The target is a bacterial winged helix-turn-helix transcriptional regulator.

Target sequence: MEAVLKAIAAPRRRQILALVRDGELSAGEIAEHFDVTRPAVSQHLTVLKEAGLVSERRNGTRRLYRARPEGLGELKAFFEEFWDERLDALKREAEREERAKRGSSRAGN

Starting minibinder sequence: SSLREMESEVLKKISESEDAEEAYRRLRAALERALRENPKITDREGRFILRKLEVISEFMKGYSDIMKILALLVAAEKLFDEAKRLARR

Here is the predicted structure of the unmutated complex.
């Protein structure tokens, strides 16, 4: 998890992930998109690949990169559990309030 | 725009954000718009949706911007799913 957080803390690496979410691009194509050097993009891709956030596929002499949605899966699961645990008390309070209203309404017939 | 389109647009903006406070404001504004444009969702239900966002944002105080942004992405997905279910009734 810490490696993934470090990898996506840089806005440029998040931008790269968004760019290659639905299609494959080479480092040169990514560099052209952002008007930066190819070595700078290659460094970002190394970080993303080591964090498991992109996959690399060779096509002849070219290396093509695509986002790996599975790489964010553990973080997503963590926040879904966080969501459920932090809001459980709020949900129970809302349900108690709702039952009290229905009980009061029915008792008043 | 449909709830699906509003969700997709705000998810993109949050994921690209450098500022967690801006990401929060964008998500809240998108939800407020969704609630206004979908009258099947009652005022009480809409307030509860917004209250959930507020609770999550409060719990994330003290976390890094990237952790807050990730929490907001999860919140957006869950709260728009709830809005879509309520609107379909």
């Amino acid at each position: 998890m810490e490696a993934v957080l470090k990898a996506i803390a840089a806005p440029r690496r998040r931008q790269i992930l968004a760019l290659v979410r639905d299609g494959e691009l080479s480092a040169g194509e990514i560099a052209e998109h952002f008007d930066v050097t190819r070595p700078a993009v290659s460094q970002h891709l190394t970080v993303l690949k080591e964090a498991g956030l992109v996959s690399e596929r060779r096509n002849g002499t070219r290396r093509l990169y695509r986002a790996r949605p599975e790489g964010l899966g553990e973080l997503k699961a963590f926040f879904e559990e966080f969501w459920d645990e932090r809001l459980d008390a709020l949900k129970r309070e809302a349900e108690r309030e709702e039952r009290a209203k229905r009980g009061s309404s029915r008792a008043g017939n | 725009s449909s709830l699906r389109e509003m969700e997709s647009e705000v998810l993109k903006k949050i994921s690209e954000s450098e500022d967690a406070e801006e990401a929060y404001r964008r998500l809240r504004a998108a939800l407020e718009r969704a609630l206004r444009e979908n009258p099947k969702i009652t005022d009480r239900e809409g307030r509860f949706i917004l209250r959930k966002l507020e609770v999550i944002s409060e719990f994330m105080k003290g976390y890094s911007d990237i952790m807050k942004i990730l929490a907001l992405l999860v919140a957006a997905e869950k709260l728009f799913d709830e809005a879509k279910r309520l609107a379909r009734r």

All structures and binding outcomes described here are computed, and none comes from measurement.

The first candidate changes F to G at position 59, in binder helix 3, where the phenylalanine rests against target R86. With this replacement, predicted binding comes out far stronger than for the starting design, and the candidate becomes the baseline. G59 only grazes target F82 and R86, while binder helix 1 gains contacts with target R14 and R21. Removing the ring may let the binder settle differently, although binder I56 and I66 give up some packing.

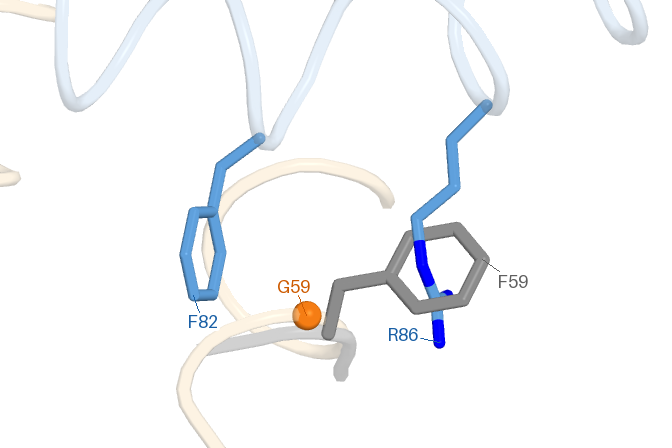
F to G at position 59 beside target F82 and R86, with the old side chain gray, the new one orange and target residues blue. These views use one predicted model apiece and draw its polar contacts as dashes; only those that persist from model to model count as bonds in the text.

The next candidate changes I to A at position 66, in binder helix 4, where the isoleucine brushes target A9. I'd call this a loser for predicted binding, and I66 stays. The alanine sits against target A9, but binder E18 loses its contact with target P11. The larger side chain probably fills this nonpolar site better, though the local contacts alone do not show why.

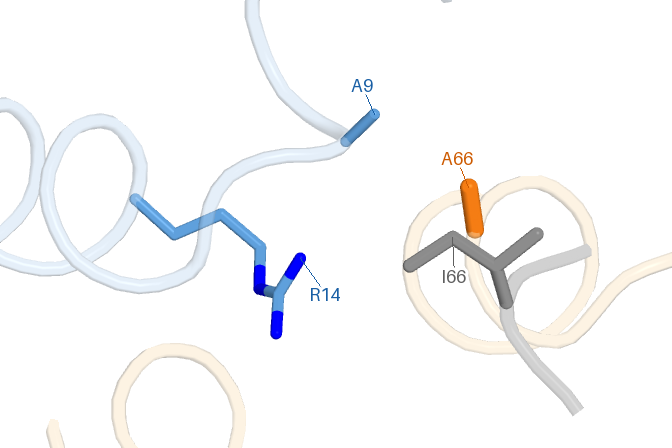
I to A at position 66, with target A9 and R14.

In binder helix 1, a candidate changes K to R at position 12, where the lysine lightly contacts target A18. The replacement has essentially no effect on predicted binding and is not kept. The arginine preserves the positive charge but finds no consistent partner on the target.

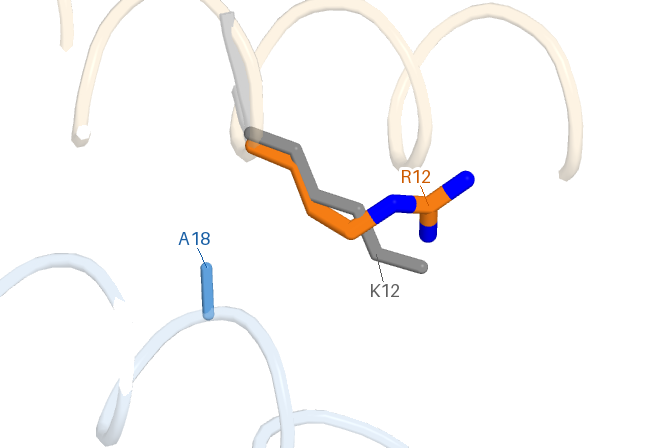
K to R at position 12, with target A18.

Another candidate changes K to V at position 12, replacing the same lysine near target A18. With valine, computed binding comes out about equal to the baseline, which keeps K12. Valine also just reaches target A18, suggesting that neither length nor charge matters much here in this baseline.

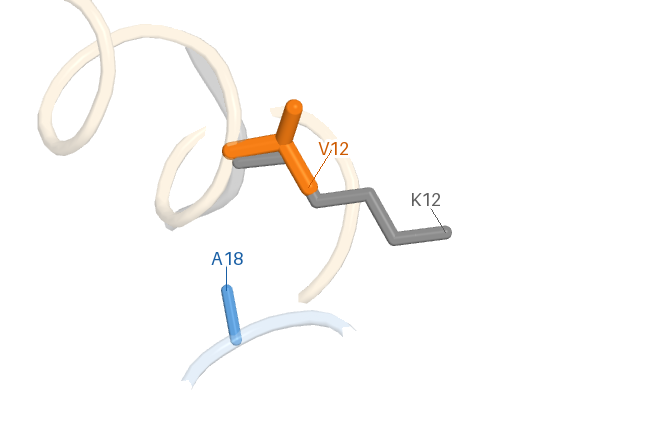
K to V at position 12, with target A18.

The following candidate changes L to I at position 73, in binder helix 4, where the leucine skims target R14. I'd call this neutral for predicted binding, and L73 remains. Isoleucine makes the same marginal contact, so moving the branch point probably changes little that the target encounters.

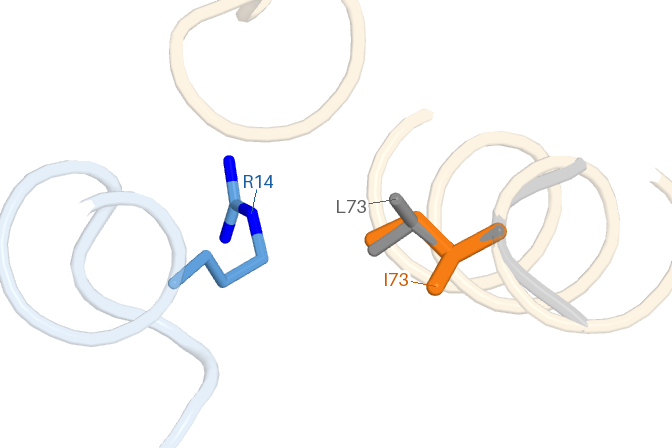
L to I at position 73, with target R14.

In binder helix 3, a candidate changes R to M at position 44, where the arginine forms a salt bridge with target E98. The replacement leaves modelled binding about the same and is not carried forward. The uncharged methionine gives up the bridge and only brushes target K101. The ion pair apparently contributes little, as is common when water competes for both charges.

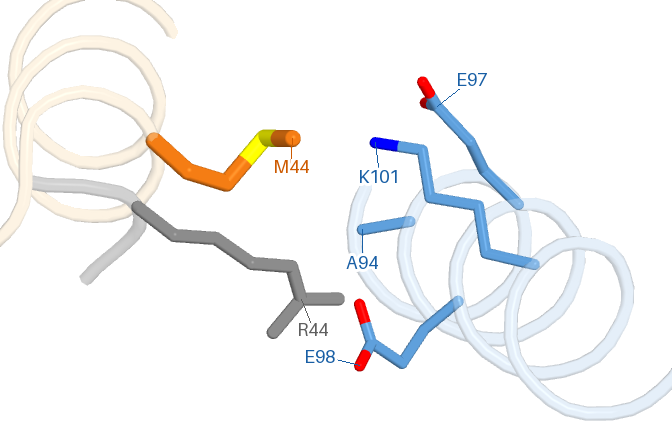
R to M at position 44, with target A94, E97, E98 and K101.

Further along that helix, a candidate changes I to M at position 56, where the isoleucine lies against target W83. With methionine, predicted binding comes out level with the baseline, so I56 stays. M56 reaches target F82 as well as W83, and the binder shifts, gaining helix 4 contacts with target L5, I8 and F78 while losing helix 1 contacts with target R14 and R21. These gains and losses may cancel.

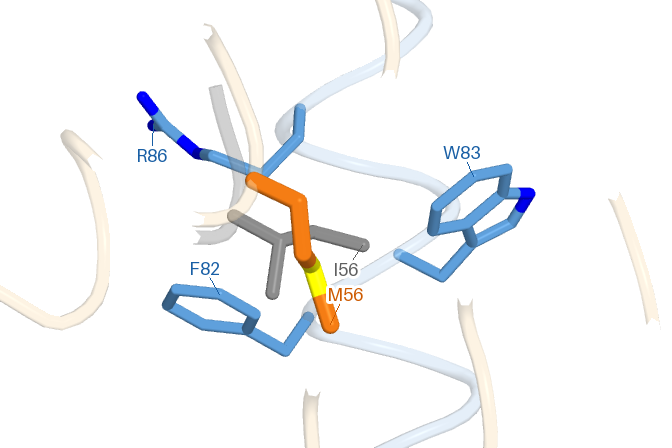
I to M at position 56, with target F82, W83 and R86.

The next candidate changes A to R at position 71, in binder helix 4, where the alanine's methyl group meets target F79. I'd call this a heavy loser for predicted binding, and A71 is retained. The binder can no longer be placed reliably on the target, so the new contacts are unknown. A long, charged side chain probably cannot fit where the helix approaches an aromatic surface so closely.

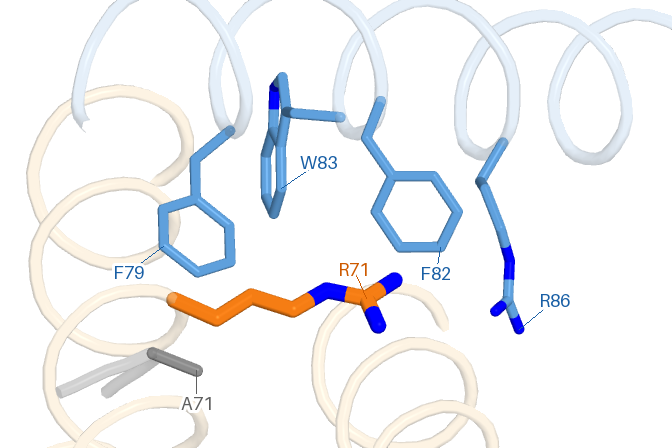
A to R at position 71, with target F79, F82, W83 and R86.

Back in binder helix 1, a candidate changes S to E at position 15, where the serine touches target R14 and shares a backbone hydrogen bond with it. The replacement has no appreciable effect on computed binding and is not kept. E15 preserves the hydrogen bond and forms a salt bridge with target R21, but binder E7 loses its own bridge to that arginine. The glutamate seems merely to take over an existing role.

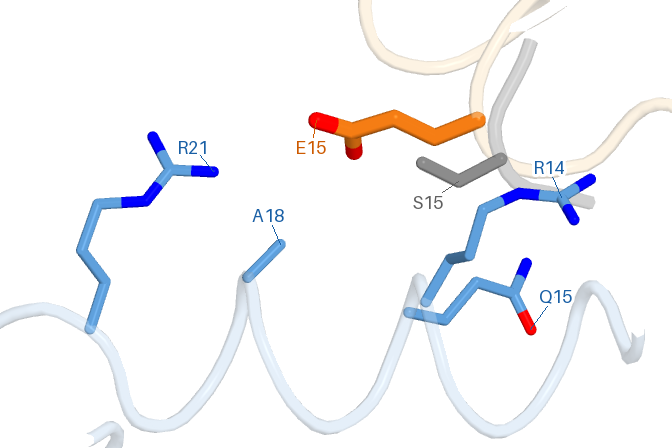
S to E at position 15, with target R14, Q15, A18 and R21.

Another candidate changes K to A at position 78, in binder helix 4, where the lysine lies along target W83. With alanine, predicted binding comes out far weaker than for the baseline, which keeps K78. No dependable arrangement of the complex emerges. Lysine has a long hydrocarbon stem beneath its charge, and that stem may cover the tryptophan ring in a way a methyl group cannot.

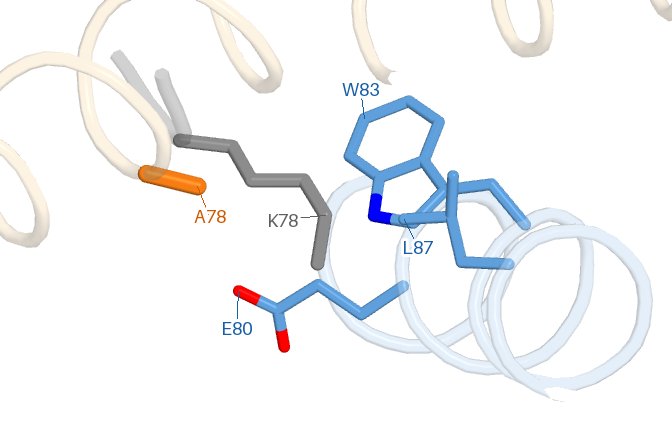
K to A at position 78, with target E80, W83 and L87.

In binder helix 3, a candidate changes F to L at position 48, where the ring contacts target L90 and K91. I'd call this neutral for modelled binding, and F48 remains. Leucine lets go of target K91 but still meets target L90, suggesting that a sizeable nonpolar side chain is enough and need not be aromatic.

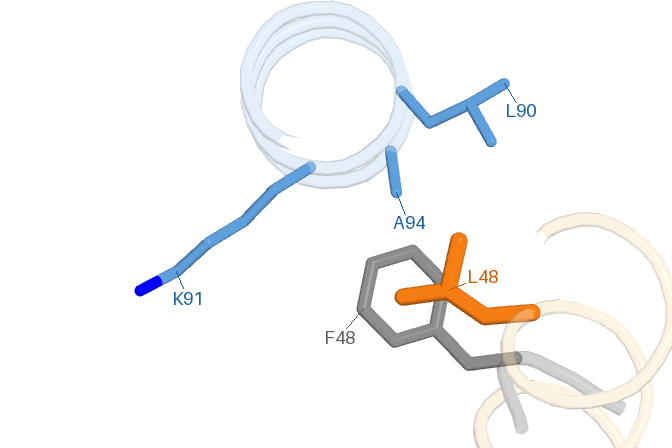
F to L at position 48, with target L90, K91 and A94.

The following candidate changes S to L at position 15, again replacing the binder serine that touches target R14 and makes a backbone hydrogen bond with it. The replacement improves predicted binding and enters the baseline alongside G59. L15 keeps the hydrogen bond and nestles against target L17 and A18. Nearby, binder S8 and K12 gain polar contacts with target D22, while binder E7 loses its salt bridge to target R21. Since glutamate brings no gain here, the benefit plausibly comes from added nonpolar surface.

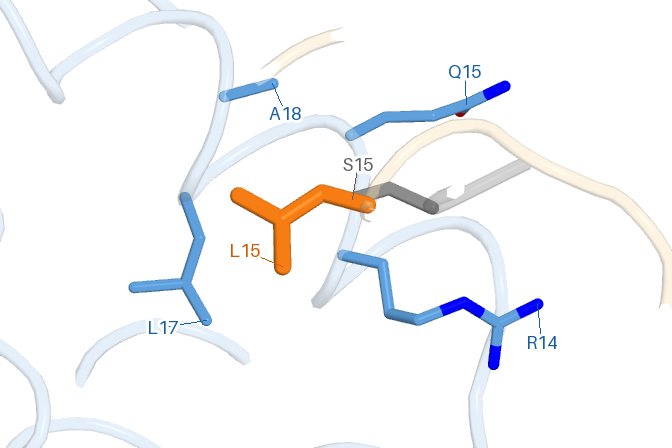
S to L at position 15, with target R14, Q15, L17 and A18.

On this baseline, a candidate changes F to A at position 48, where the binder's ring now covers target L90, K91 and A94. With alanine, computed binding comes out weaker than for the baseline, so F48 stays. A48 has no lasting contact with the target. Together with the earlier leucine result, this suggests that the position needs enough nonpolar bulk to reach target L90.

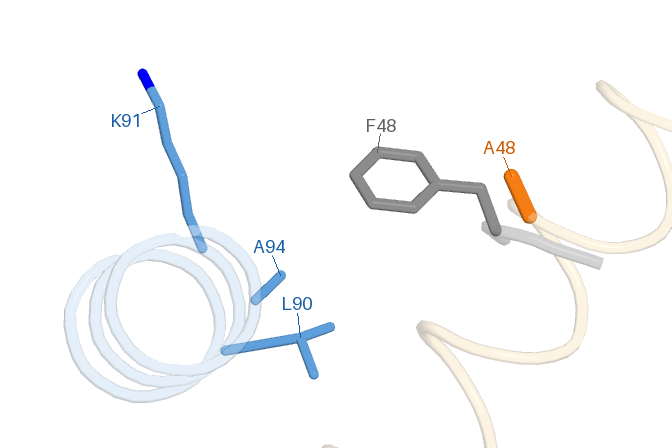
F to A at position 48, with target L90, K91 and A94.

In binder helix 4, a candidate changes L to H at position 70, where the leucine sits among target L5, I8, L75 and F79. I'd call this a loser by a wide margin for predicted binding, and L70 is retained. Histidine still contacts target I8, L75 and F79, and trades target L5 for L72. Its flat, polar ring probably suits this hydrophobic pocket poorly in both shape and chemistry.

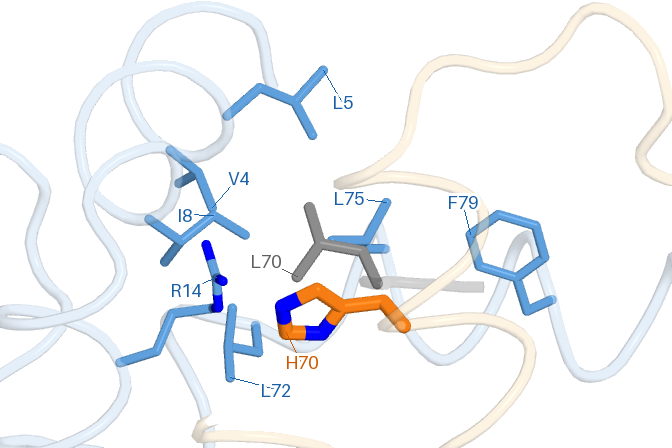
L to H at position 70, with target residues including L5, I8, L72, L75 and F79.

The next candidate changes I to V at position 56, where the binder's isoleucine now contacts target W83 and L87. The replacement weakens modelled binding and is dropped. Valine meets the same residues but, being a carbon smaller, may fill the space less snugly. That reading fits the earlier tolerance of the longer methionine.

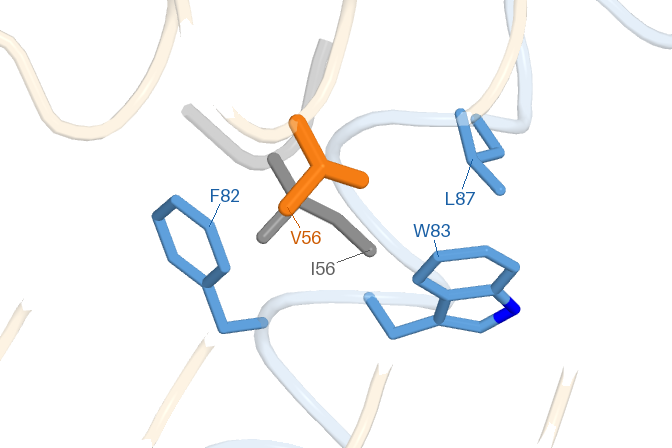
I to V at position 56, with target F82, W83 and L87.

Another candidate changes L to F at position 70, replacing the binder leucine surrounded by target L5, I8, L75 and F79. With phenylalanine, predicted binding comes out far weaker than for the baseline, which keeps L70. Like histidine, F70 exchanges target L5 for L72 and holds the remaining contacts. Because polar and nonpolar rings both fare badly, the pocket appears to select for leucine's size and branched shape.

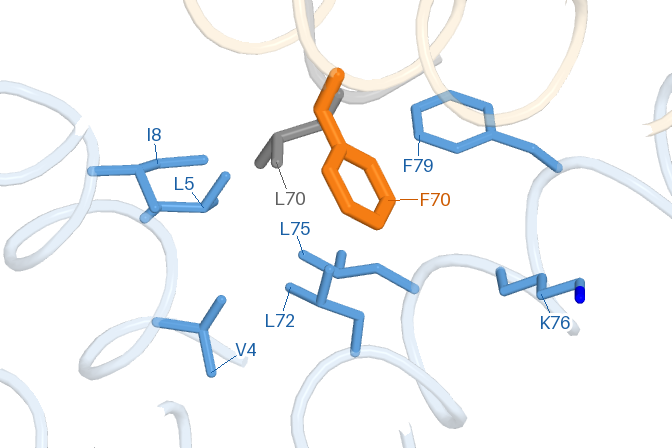
L to F at position 70, with target residues including L5, I8, L72, L75 and F79.

One turn along binder helix 4, a candidate changes V to F at position 74, where the valine touches target K76, F79 and W83. I'd call this a winner for predicted binding, and F74 joins G59 and L15 in the baseline. The ring rests against target F79, E80 and W83, and probably complements this aromatic patch more fully than valine does. Elsewhere, binder I56 regains target F82, while binder S8 and K12 lose some of their recently gained contacts.

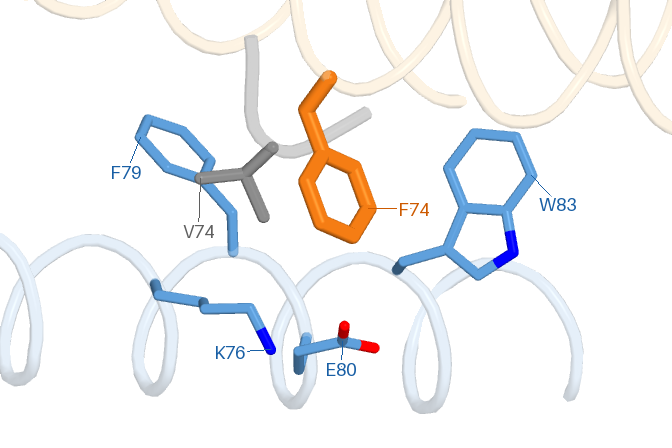
V to F at position 74, with target K76, F79, E80 and W83.

A further candidate changes F to I at position 74, replacing the binder ring that lies against target F79, E80 and W83. The replacement greatly weakens predicted binding, so F74 stays. Isoleucine contacts target K76 and F79 but misses E80 and W83, and binder K78 loses its salt bridge to target E80. Both valine and isoleucine branch close to the backbone and seem unable to cover the patch as the ring does.

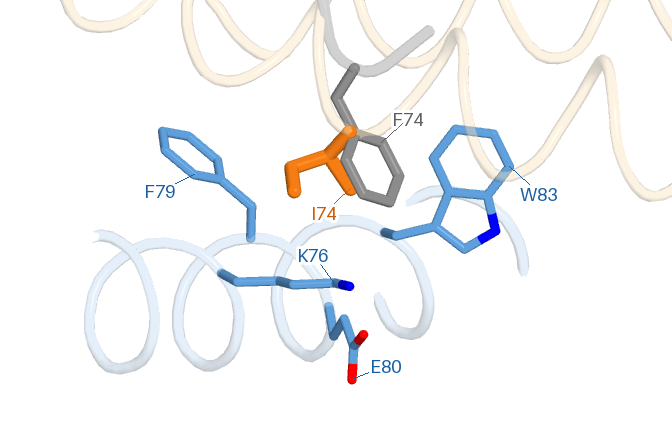
F to I at position 74, with target K76, F79, E80 and W83.

The best design overall carries S to L at position 15, F to G at position 59 and V to F at position 74. It is predicted to bind far more strongly than the starting design, and its interface is modelled with confidence.

Final minibinder sequence: SSLREMESEVLKKILESEDAEEAYRRLRAALERALRENPKITDREGRFILRKLEVISEGMKGYSDIMKILALLFAAEKLFDEAKRLARR

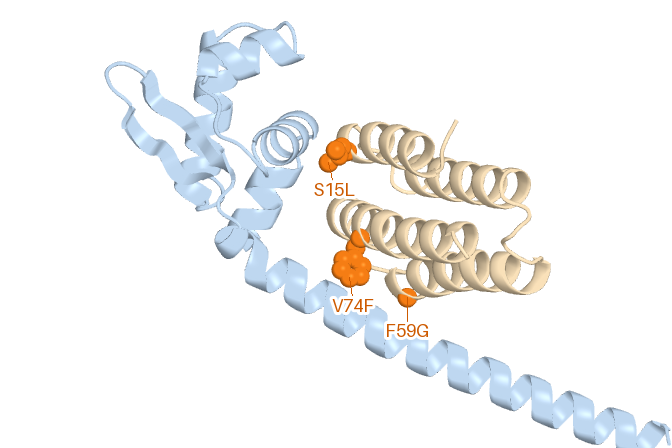
The whole final complex, with the target pale blue, the binder pale orange and the side chains that differ from the start as orange spheres.

The predictions favor a binder whose helix 4 closely fits the hydrophobic surface formed by target L5, I8, L75, F79 and W83. On that helix, they prefer isoleucine to alanine at position 66, leucine at 70, a small alanine at 71 and a broad aromatic ring at 74. They also favor lysine at 78, which in the final model both lies against target W83 and pairs with target E80.

On binder helix 3, the preference is for phenylalanine or leucine at position 48 to reach target L90, isoleucine or methionine at 56 against target W83, and glycine over phenylalanine at 59. On binder helix 1, leucine at 15 adds nonpolar contact while preserving the backbone hydrogen bond to target R14. Binder positions 12, 44 and 73 appear indifferent to the replacements tried, and gaining or losing a salt bridge does not by itself foretell the outcome.

The predictions argue most strongly against a ring at binder position 70, arginine at 71, isoleucine in place of the ring at 74 and alanine at 78. They also disfavor shrinking positions 48 and 66 to alanine, or position 56 to valine.